Mutating a nanobody against a HicA family toxin

The starting design is a nanobody (VHH) modelled against a type II toxin-antitoxin system HicA family toxin from Actinomycetes.

Target: MPNFPACRGRELLAAVKRLGYTVTRQSGSHRTMEAPGRPRLLFSFHDNAEVPPGLVRKVLVRDIGLDVDTALDILKG

Starting nanobody: EVQLVESGGGLVQPGGSLRLSCAASGRTSSIIVMGWFRQAPGQEREFVALIIVRSGTTDYSDSAKGRFTISRDNAKNTVYLQMNSLKPEDTGVYFCAAYARGRKGYDYWGQGTQVTVSS

Here is the predicted structure of the unmutated complex.
């Protein structure tokens, strides 16, 4: 099982943006993110919040649908 | 100060193939992701495929999977999109885009190349 890192909300946000997502709506820490051609994403993390490894994996692999290797690579920036 | 120039678009029959090219110049060492997006008239520009420059790993939209392949030249300044089994719904302007280190979005875009799939 590949180890996903924990990261800050802003780091996960940047990774998601590298996949082509943009913020289309924001209310507080809740961001609706869209990339036509990809599933809509609800991003609920403050920029400085720590996102634990399991949740980083859930967002990138389960919700967005990336292969694990691709998910790890896009996080590195 | 990255410039992207697409080429390879054209008119093709359904079931046909095209290979798009995107030549990057300027400060290319800052590029971390390159991708292809497309836009049909009256529609939003949509993601097609991307390649992560450092590792060569790729990702595709659902509509592109199994038919399109993104690849990168060993010289690392040119990205290709091989499009097979083309359908009329693939018609649109195809844009090459680059995501540079430290940026907050895809800031570099080519002018686009037209792909028309019609009998």
């Amino acid at each position: 099982m590949p180890n996903f890192p924990a990261c800050r909300g802003r780091e996960l946000l940047a990774a998601v943006k590298r996949l082509g997502y943009t913020v289309t709506r924001q209310s507080g820490s809740h961001r609706t993110m869209e990339a036509p051609g990809r599933p809509r994403l609800l991003f609920s993390f403050h920029d400085n919040a720590e996102v634990p490894p399991g949740l980083v994996r859930k967002v990138l692999v389960r919700d967005i649908g990336l292969d694990v290797d691709t998910a790890l690579d896009i996080l590195k920036g | 100060e990255v410039q992207l120039v697409e080429s390879g678009g054209g008119l093709v029959q359904p079931g046909g193939s095209l290979r798009l090219s995107c030549a990057a110049s300027g400060r290319t060492s800052s590029i971390i992701v390159m991708g292809w997006f497309r836009q049909a008239p009256g529609q939003e520009r949509e993601f097609v495929a991307l390649i992560i420059v450092r590792s060569g790993t790729t990702d595709y939209s659902d509509s592109a999977k199994g038919r399109f392949t993104i690849s990168r030249d060993n010289a690392k300044n040119t990205v290709y999109l091989q499009m097979n089994s083309l359908k009329p719904e693939d018609t649109g302007v195809y844009f090459c885009a680059a995501y540079a280190r430290g940026r907050k979005g895809y800031d570099y875009w080519g002018q686009g190349t037209q792909v028309t799939v019609s009998s």

Residues are numbered sequentially along each chain, not by an antibody scheme. All structures and outcomes here are computed, and none has been confirmed by experiment.

The nanobody's I32 (CDR1), L50 (CDR2), Y99 and Y106 (CDR3) gather around the target's helical K17, R18 and L19. In CDR2, I52 lies against the target's D73 and I74, S55 and T57 hydrogen-bond to D73, and D59 forms a salt bridge with R38. Framework residues meet the target's P36 loop. Mutations are always in the nanobody, and each mutant is made from and compared with the running best, initially this design.

1. Q: Is Y99S predicted to improve or worsen binding? A: It worsens it greatly. The CDR3 tyrosine rests against the target's K17 and R18, and the mutant has no reliable pose. Serine probably cannot replace a ring covering those long side chains.

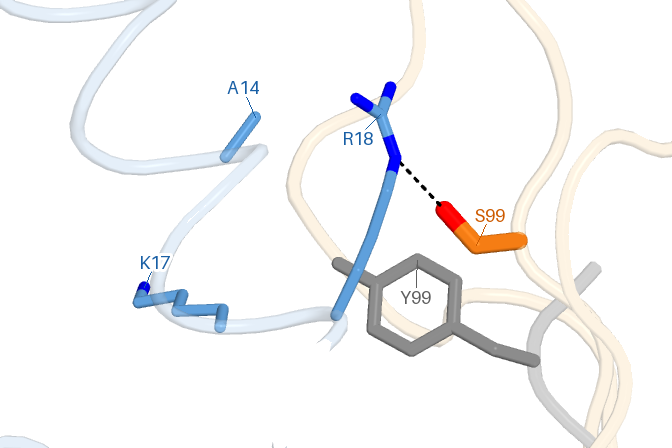
Y99S beside the target's A14, K17 and R18, with the old side chain gray, the new one orange and target residues blue. Dashes in these pictures mark polar contacts in a single prediction; the text follows the consensus of the predictions, so the two can differ.

2. Q: What is the computed impact of D59S on binding strength? A: Essentially none, so D59 stays. Serine trades the salt bridge with the target's R38 for a hydrogen bond and leaves L66, while the framework gains contact with the target's G20 and G37. The charge seems dispensable.

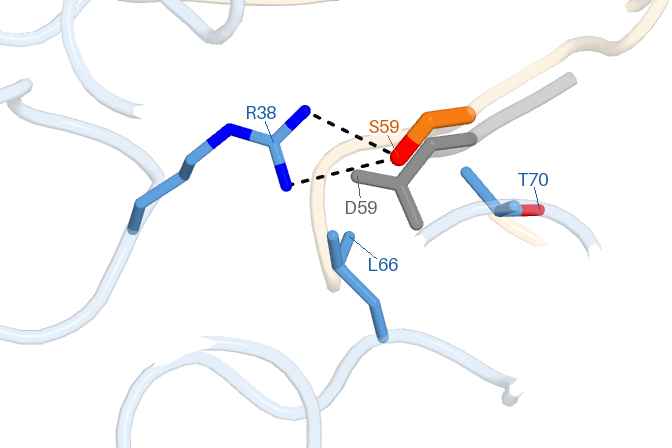
D59S with the target's R38, L66 and T70.

3. Q: With I32T, L50A and T58Y swapped in, does the modelled nanobody hold on differently? A: Yes, far more weakly. No dependable pose emerges. Originally I32 touches the target's R18 and G77, L50 covers L19, and the T58 backbone bonds to T70. Lost hydrophobic packing may matter, but the mutations cannot be separated.

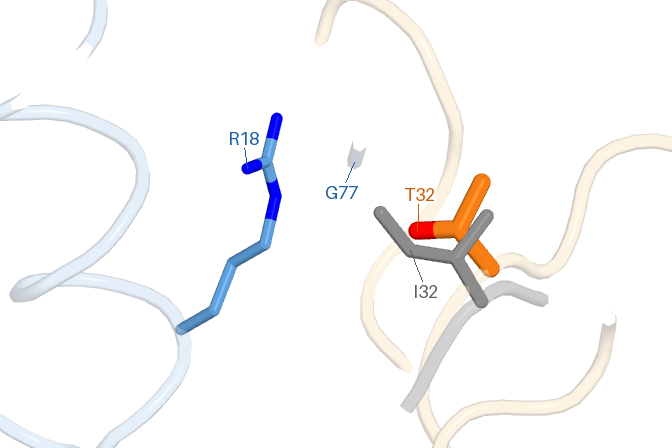
I32T with the target's R18 and G77.

4. Q: Do R54N, S55D and Y106E improve predicted recognition? A: No, it worsens sharply, leaving the placement uncertain. R54 only grazes the target, but S55D puts an acid by the target's acidic D73, and Y106E removes a ring from R18 and G20. Either could contribute.

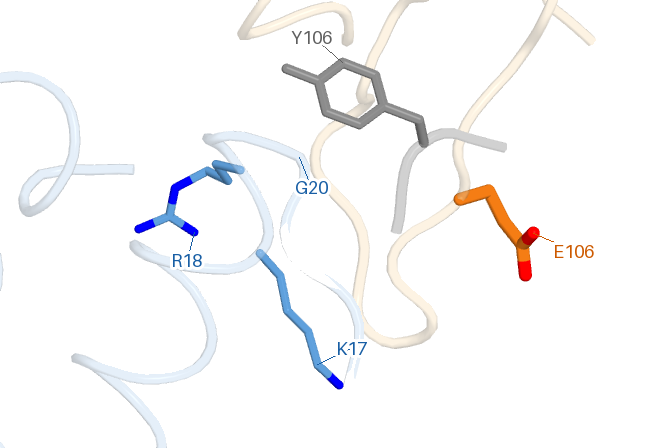
Y106E, overlaid on the earlier pose, with the target's K17, R18 and G20.

5. Q: Is I52E expected to help or hurt binding? A: It hurts badly, and the model cannot place the mutant reliably. Isoleucine nestles against the target's D73 and I74, where glutamate would likely bury a charge beside another acid.

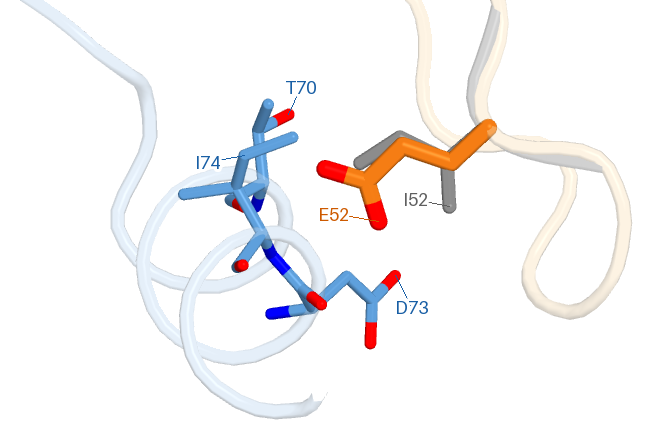
I52E, overlaid on the earlier pose, with the target's T70, D73 and I74.

6. Q: How do I32L and Y99I affect predicted binding strength? A: It drops steeply, with no trustworthy pose. Both original residues lean on the target's R18. The replacements are hydrophobic, so shape may matter, particularly the flat ring at 99, though neither mutation is tested alone.

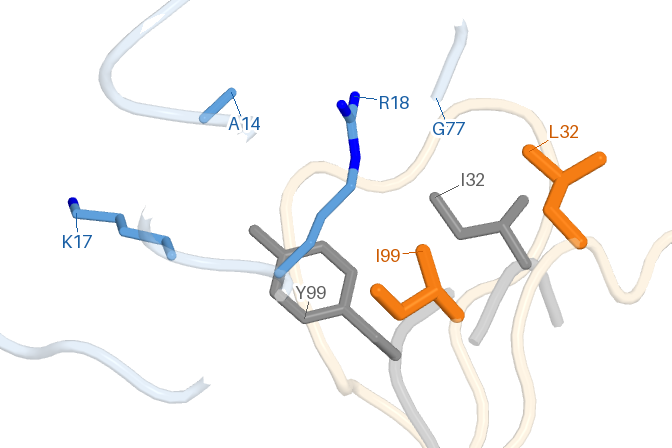
Y99I and I32L with the target's A14, K17, R18 and G77.

7. Q: Do L50N, T57M and Y99V change the modelled hold? A: Yes, it loosens greatly, and no pose is convincing. The mutant puts a polar group by the target's L19, removes a hydroxyl that bonds to D73, and takes the ring off K17 and R18. Any of these could be costly.

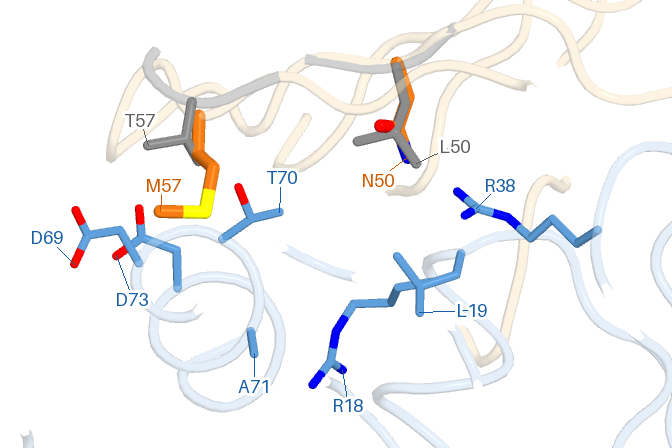
L50N and T57M, overlaid on the earlier pose, with target residues including L19, T70 and D73.

8. Q: Do L50F, T57A and Y99T confer better computed recognition? A: No, it is much worse, and the pose is unresolved. Phenylalanine may crowd the target's L19, and alanine cannot hydrogen-bond to D73, but losing the ring at 99 could suffice to explain it.

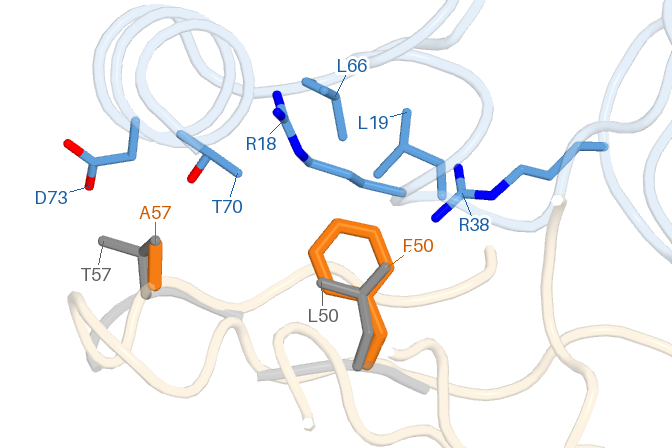
L50F and T57A with target residues including L19, T70 and D73.

9. Q: Do I52V, T57W and K104W improve or worsen predicted binding? A: They worsen it severely, giving no reliable complex. Valine offers less surface to the target's D73 and I74, and tryptophan at 57 may be too bulky beside that helix. K104 only brushes the target's K17. The individual effects are unknown.

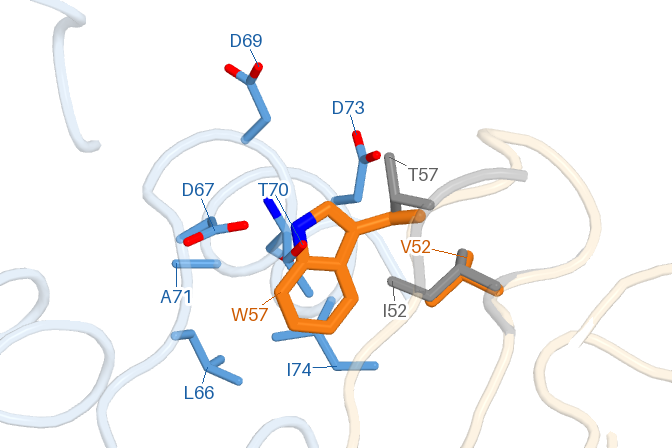
T57W and I52V, overlaid on the earlier pose, with target residues including T70, D73 and I74.

10. Q: What does V33T do to computed binding strength? A: It increases it, making this the running best. In CDR1, valine merely skims the target's R18 and I74, whereas the similarly shaped threonine hydrogen-bonds to the R18 backbone, a plausible source of the gain. The pose also shifts, rearranging framework contacts around the target's P36 and bringing T57 against I74.

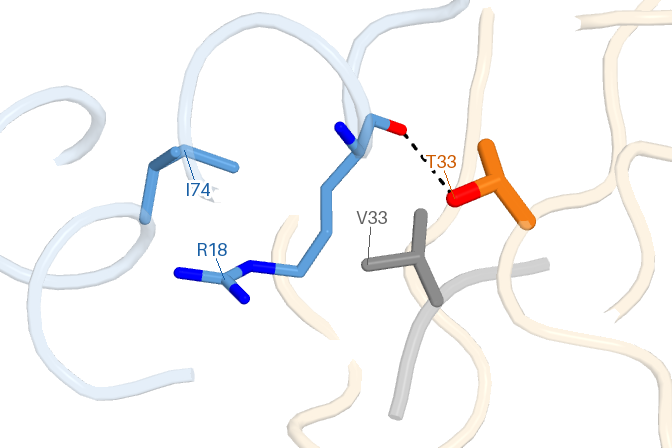
V33T with the target's R18 and I74.

11. Q: With K104S, does the modelled nanobody hold on differently? A: Yes, it holds on better, and the mutation is kept. Both lysine and serine at this CDR3 position only graze the target's T22, so the contacts do not explain the gain.

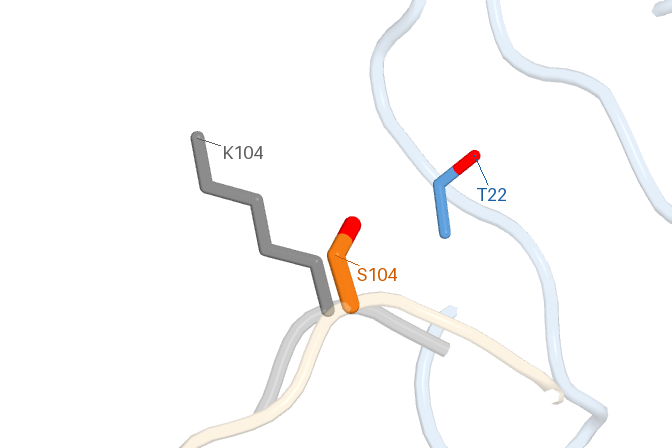
K104S with the target's T22.

12. Q: Do S55Y, T57S and Y99F improve predicted recognition? A: Yes, and all three join the running best. S55 had come to make little contact, whereas tyrosine lies against the target's D73 and K76. S57 gives up its predecessor's contact with I74 but meets T70 and hydrogen-bonds to D73. F99 keeps a ring on K17 and R18. The pose shifts, restoring the F47 backbone bond to the target's P36 and breaking the salt bridge from K65 to the target's D67. No single mutation can be credited yet.

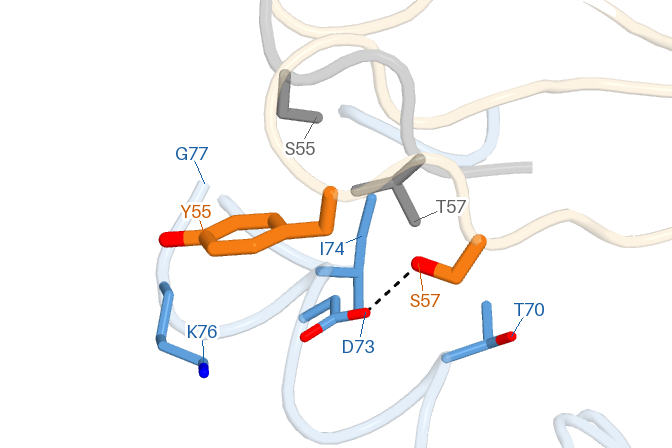
T57S and S55Y with the target's T70, D73, I74, K76 and G77.

13. Q: Is I52L expected to strengthen or weaken binding? A: It weakens it greatly. Leucine still touches the target's D73 and I74, and the nanobody's I32 slips off G77. So small a contact change hardly explains the drop, but isoleucine's exact shape seems to matter.

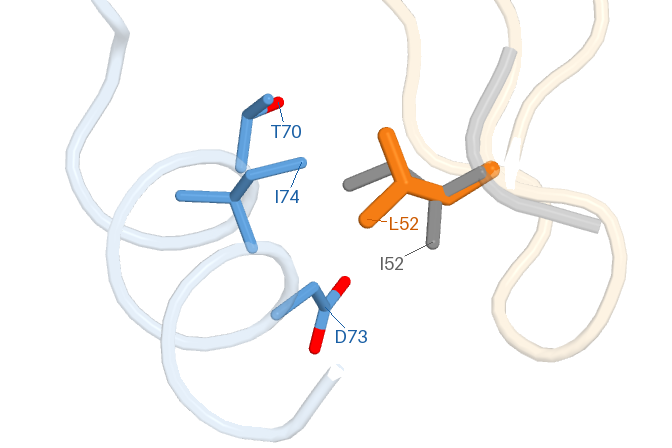
I52L with the target's T70, D73 and I74.

14. Q: What is the predicted impact of A100G and D107Q? A: Binding strength increases, and both are carried forward. Neither original CDR3 residue touches the target consistently. Q107 now hydrogen-bonds to the target's G20 backbone, while G100 just brushes R18. I32 and T33 settle against R18, though F99 leaves K17 and Y106 loses its bond to R18. Glutamine's reach and glycine's flexibility may both help.

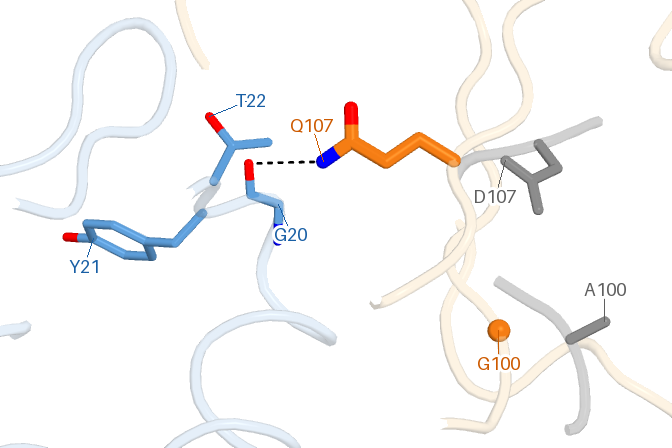
D107Q and A100G with the target's G20, Y21 and T22.

15. Q: Does Y55N alter the modelled hold? A: Yes, it weakens sharply. Asparagine hydrogen-bonds to the target's D73 but gives up the ring's packing on D73 and K76, and Q107 moves its bonding from G20 to the K17 and Y21 backbones. A hydrogen bond apparently cannot replace that broad contact.

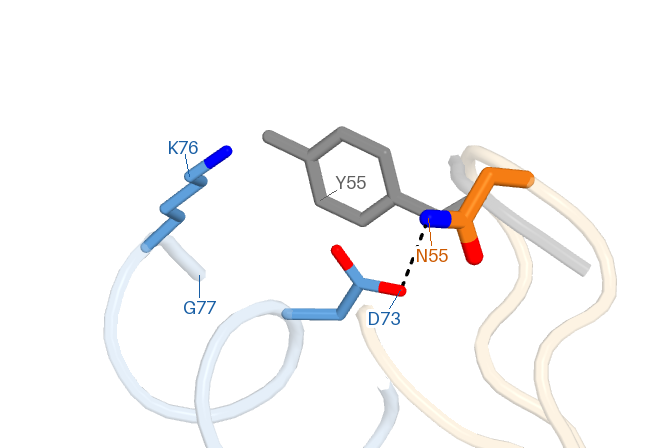
Y55N with the target's D73, K76 and G77.

16. Q: Do I32V, T58G and F99L improve computed recognition? A: No, it falls a long way. V32 loses steady contact, and L99 reaches only the target's R18, where phenylalanine also covers L19 and G20. G58 keeps the backbone bond to T70, but F47 loses its bond to P36. The missing ring is a plausible cause, though not isolated.

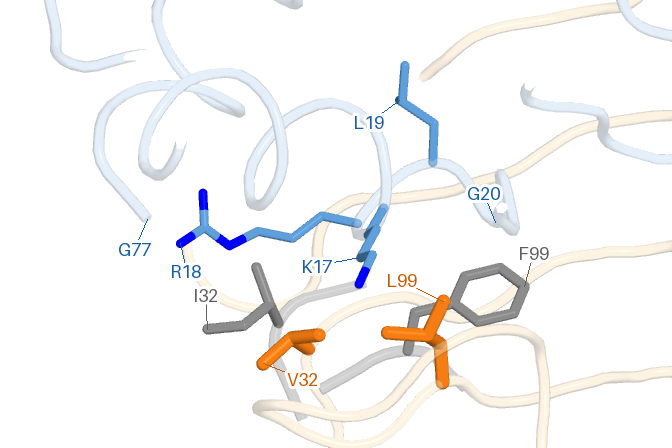
F99L and I32V with the target's K17, R18, L19, G20 and G77.

17. Q: Do Y55S and F99Y improve or worsen predicted binding? A: They worsen it greatly, although both restore starting residues. S55 hydrogen-bonds to the target's D73 but leaves K76, Y99 touches only R18, and Q107 loses its bond to G20. As with Y55N, losing the ring at 55 may be enough, so the effect of Y99 is unclear.

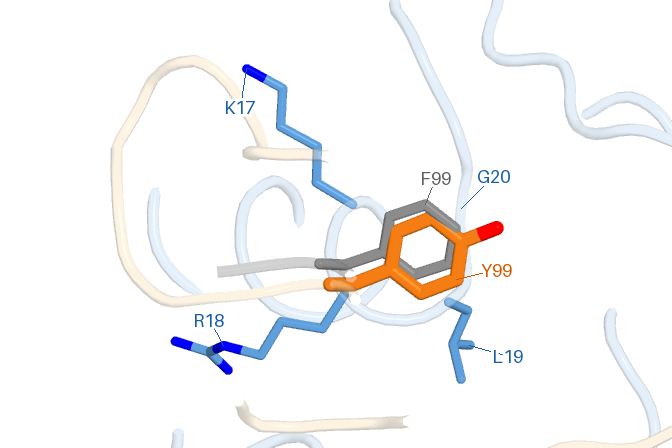
F99Y with the target's K17, R18, L19 and G20.

18. Q: How do T33R, Y55G and S57T affect computed binding strength? A: It falls steeply, with no credible pose. Arginine replaces the threonine bonded to the target's R18, bringing bulk and like charge, while glycine strips the ring from D73 and K76. S57T restores a previously tolerated residue, so the other two are likelier causes.

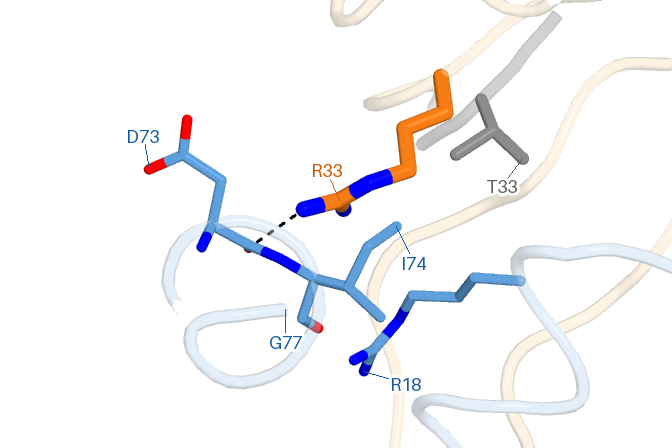
T33R with the target's R18, D73, I74 and G77.

19. Q: With I32G, Y55F and G100T, is the modelled hold any different? A: Not really, and the running best stands. F55 keeps the packing on the target's D73 and K76, suggesting that the ring matters more than its hydroxyl. G32 loses contact with R18 and G77, T100 only skims R18, and R54 gains a bond to the target's K76 backbone. Gains and losses may cancel.

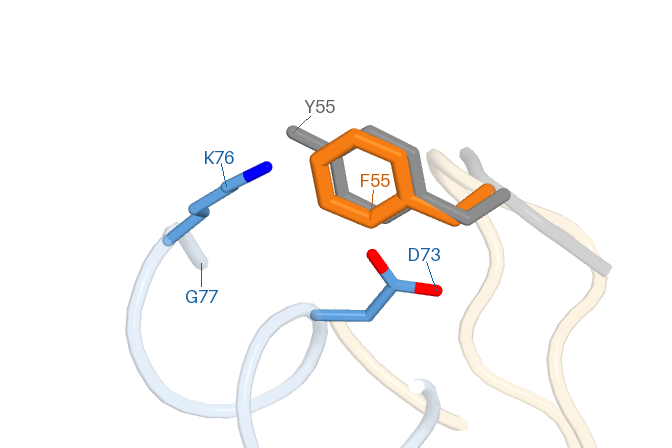
Y55F with the target's D73, K76 and G77.

The best design overall is mutant 14, carrying V33T, S55Y, T57S, Y99F, A100G, K104S and D107Q. It is predicted to bind far better than the start, with a confidently modelled interface.

Final nanobody: EVQLVESGGGLVQPGGSLRLSCAASGRTSSIITMGWFRQAPGQEREFVALIIVRYGSTDYSDSAKGRFTISRDNAKNTVYLQMNSLKPEDTGVYFCAAFGRGRSGYQYWGQGTQVTVSS

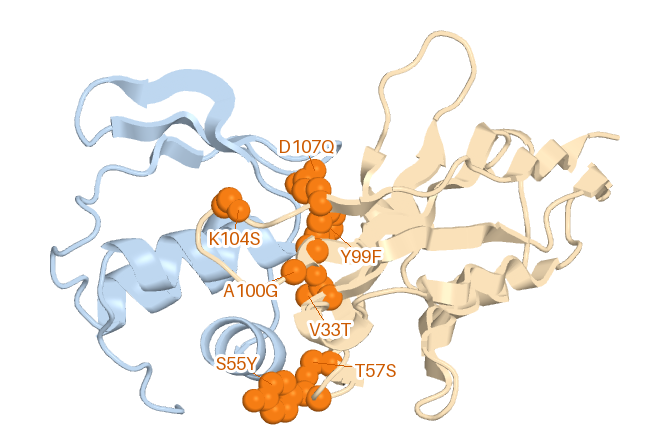
The final complex, with the target pale blue, the nanobody pale orange and side chains that differ from the start as orange spheres.

What does this target want from a binder? Along its K17 to G20 stretch, the predictions favor an aromatic ring at nanobody position 99 and a small hydrogen-bonding threonine at 33. Glutamine at 107, introduced with glycine at 100, also reaches the backbone there, and serine is favored over lysine at 104. Against the target's T70 to K76 helix, they favor isoleucine at 52, tyrosine or phenylalanine at 55, and a small hydroxyl side chain at 57, though that position only changes alongside others. L50 on the target's L19 and F47 on its P36 loop complete the interface, without being tested alone.

Positions 32, 59 and 100 appear more forgiving. The predictions argue against removing the ring at 99, trading the ring at 55 for a small polar group, placing acids near the target's D73, or replacing I52 even with leucine.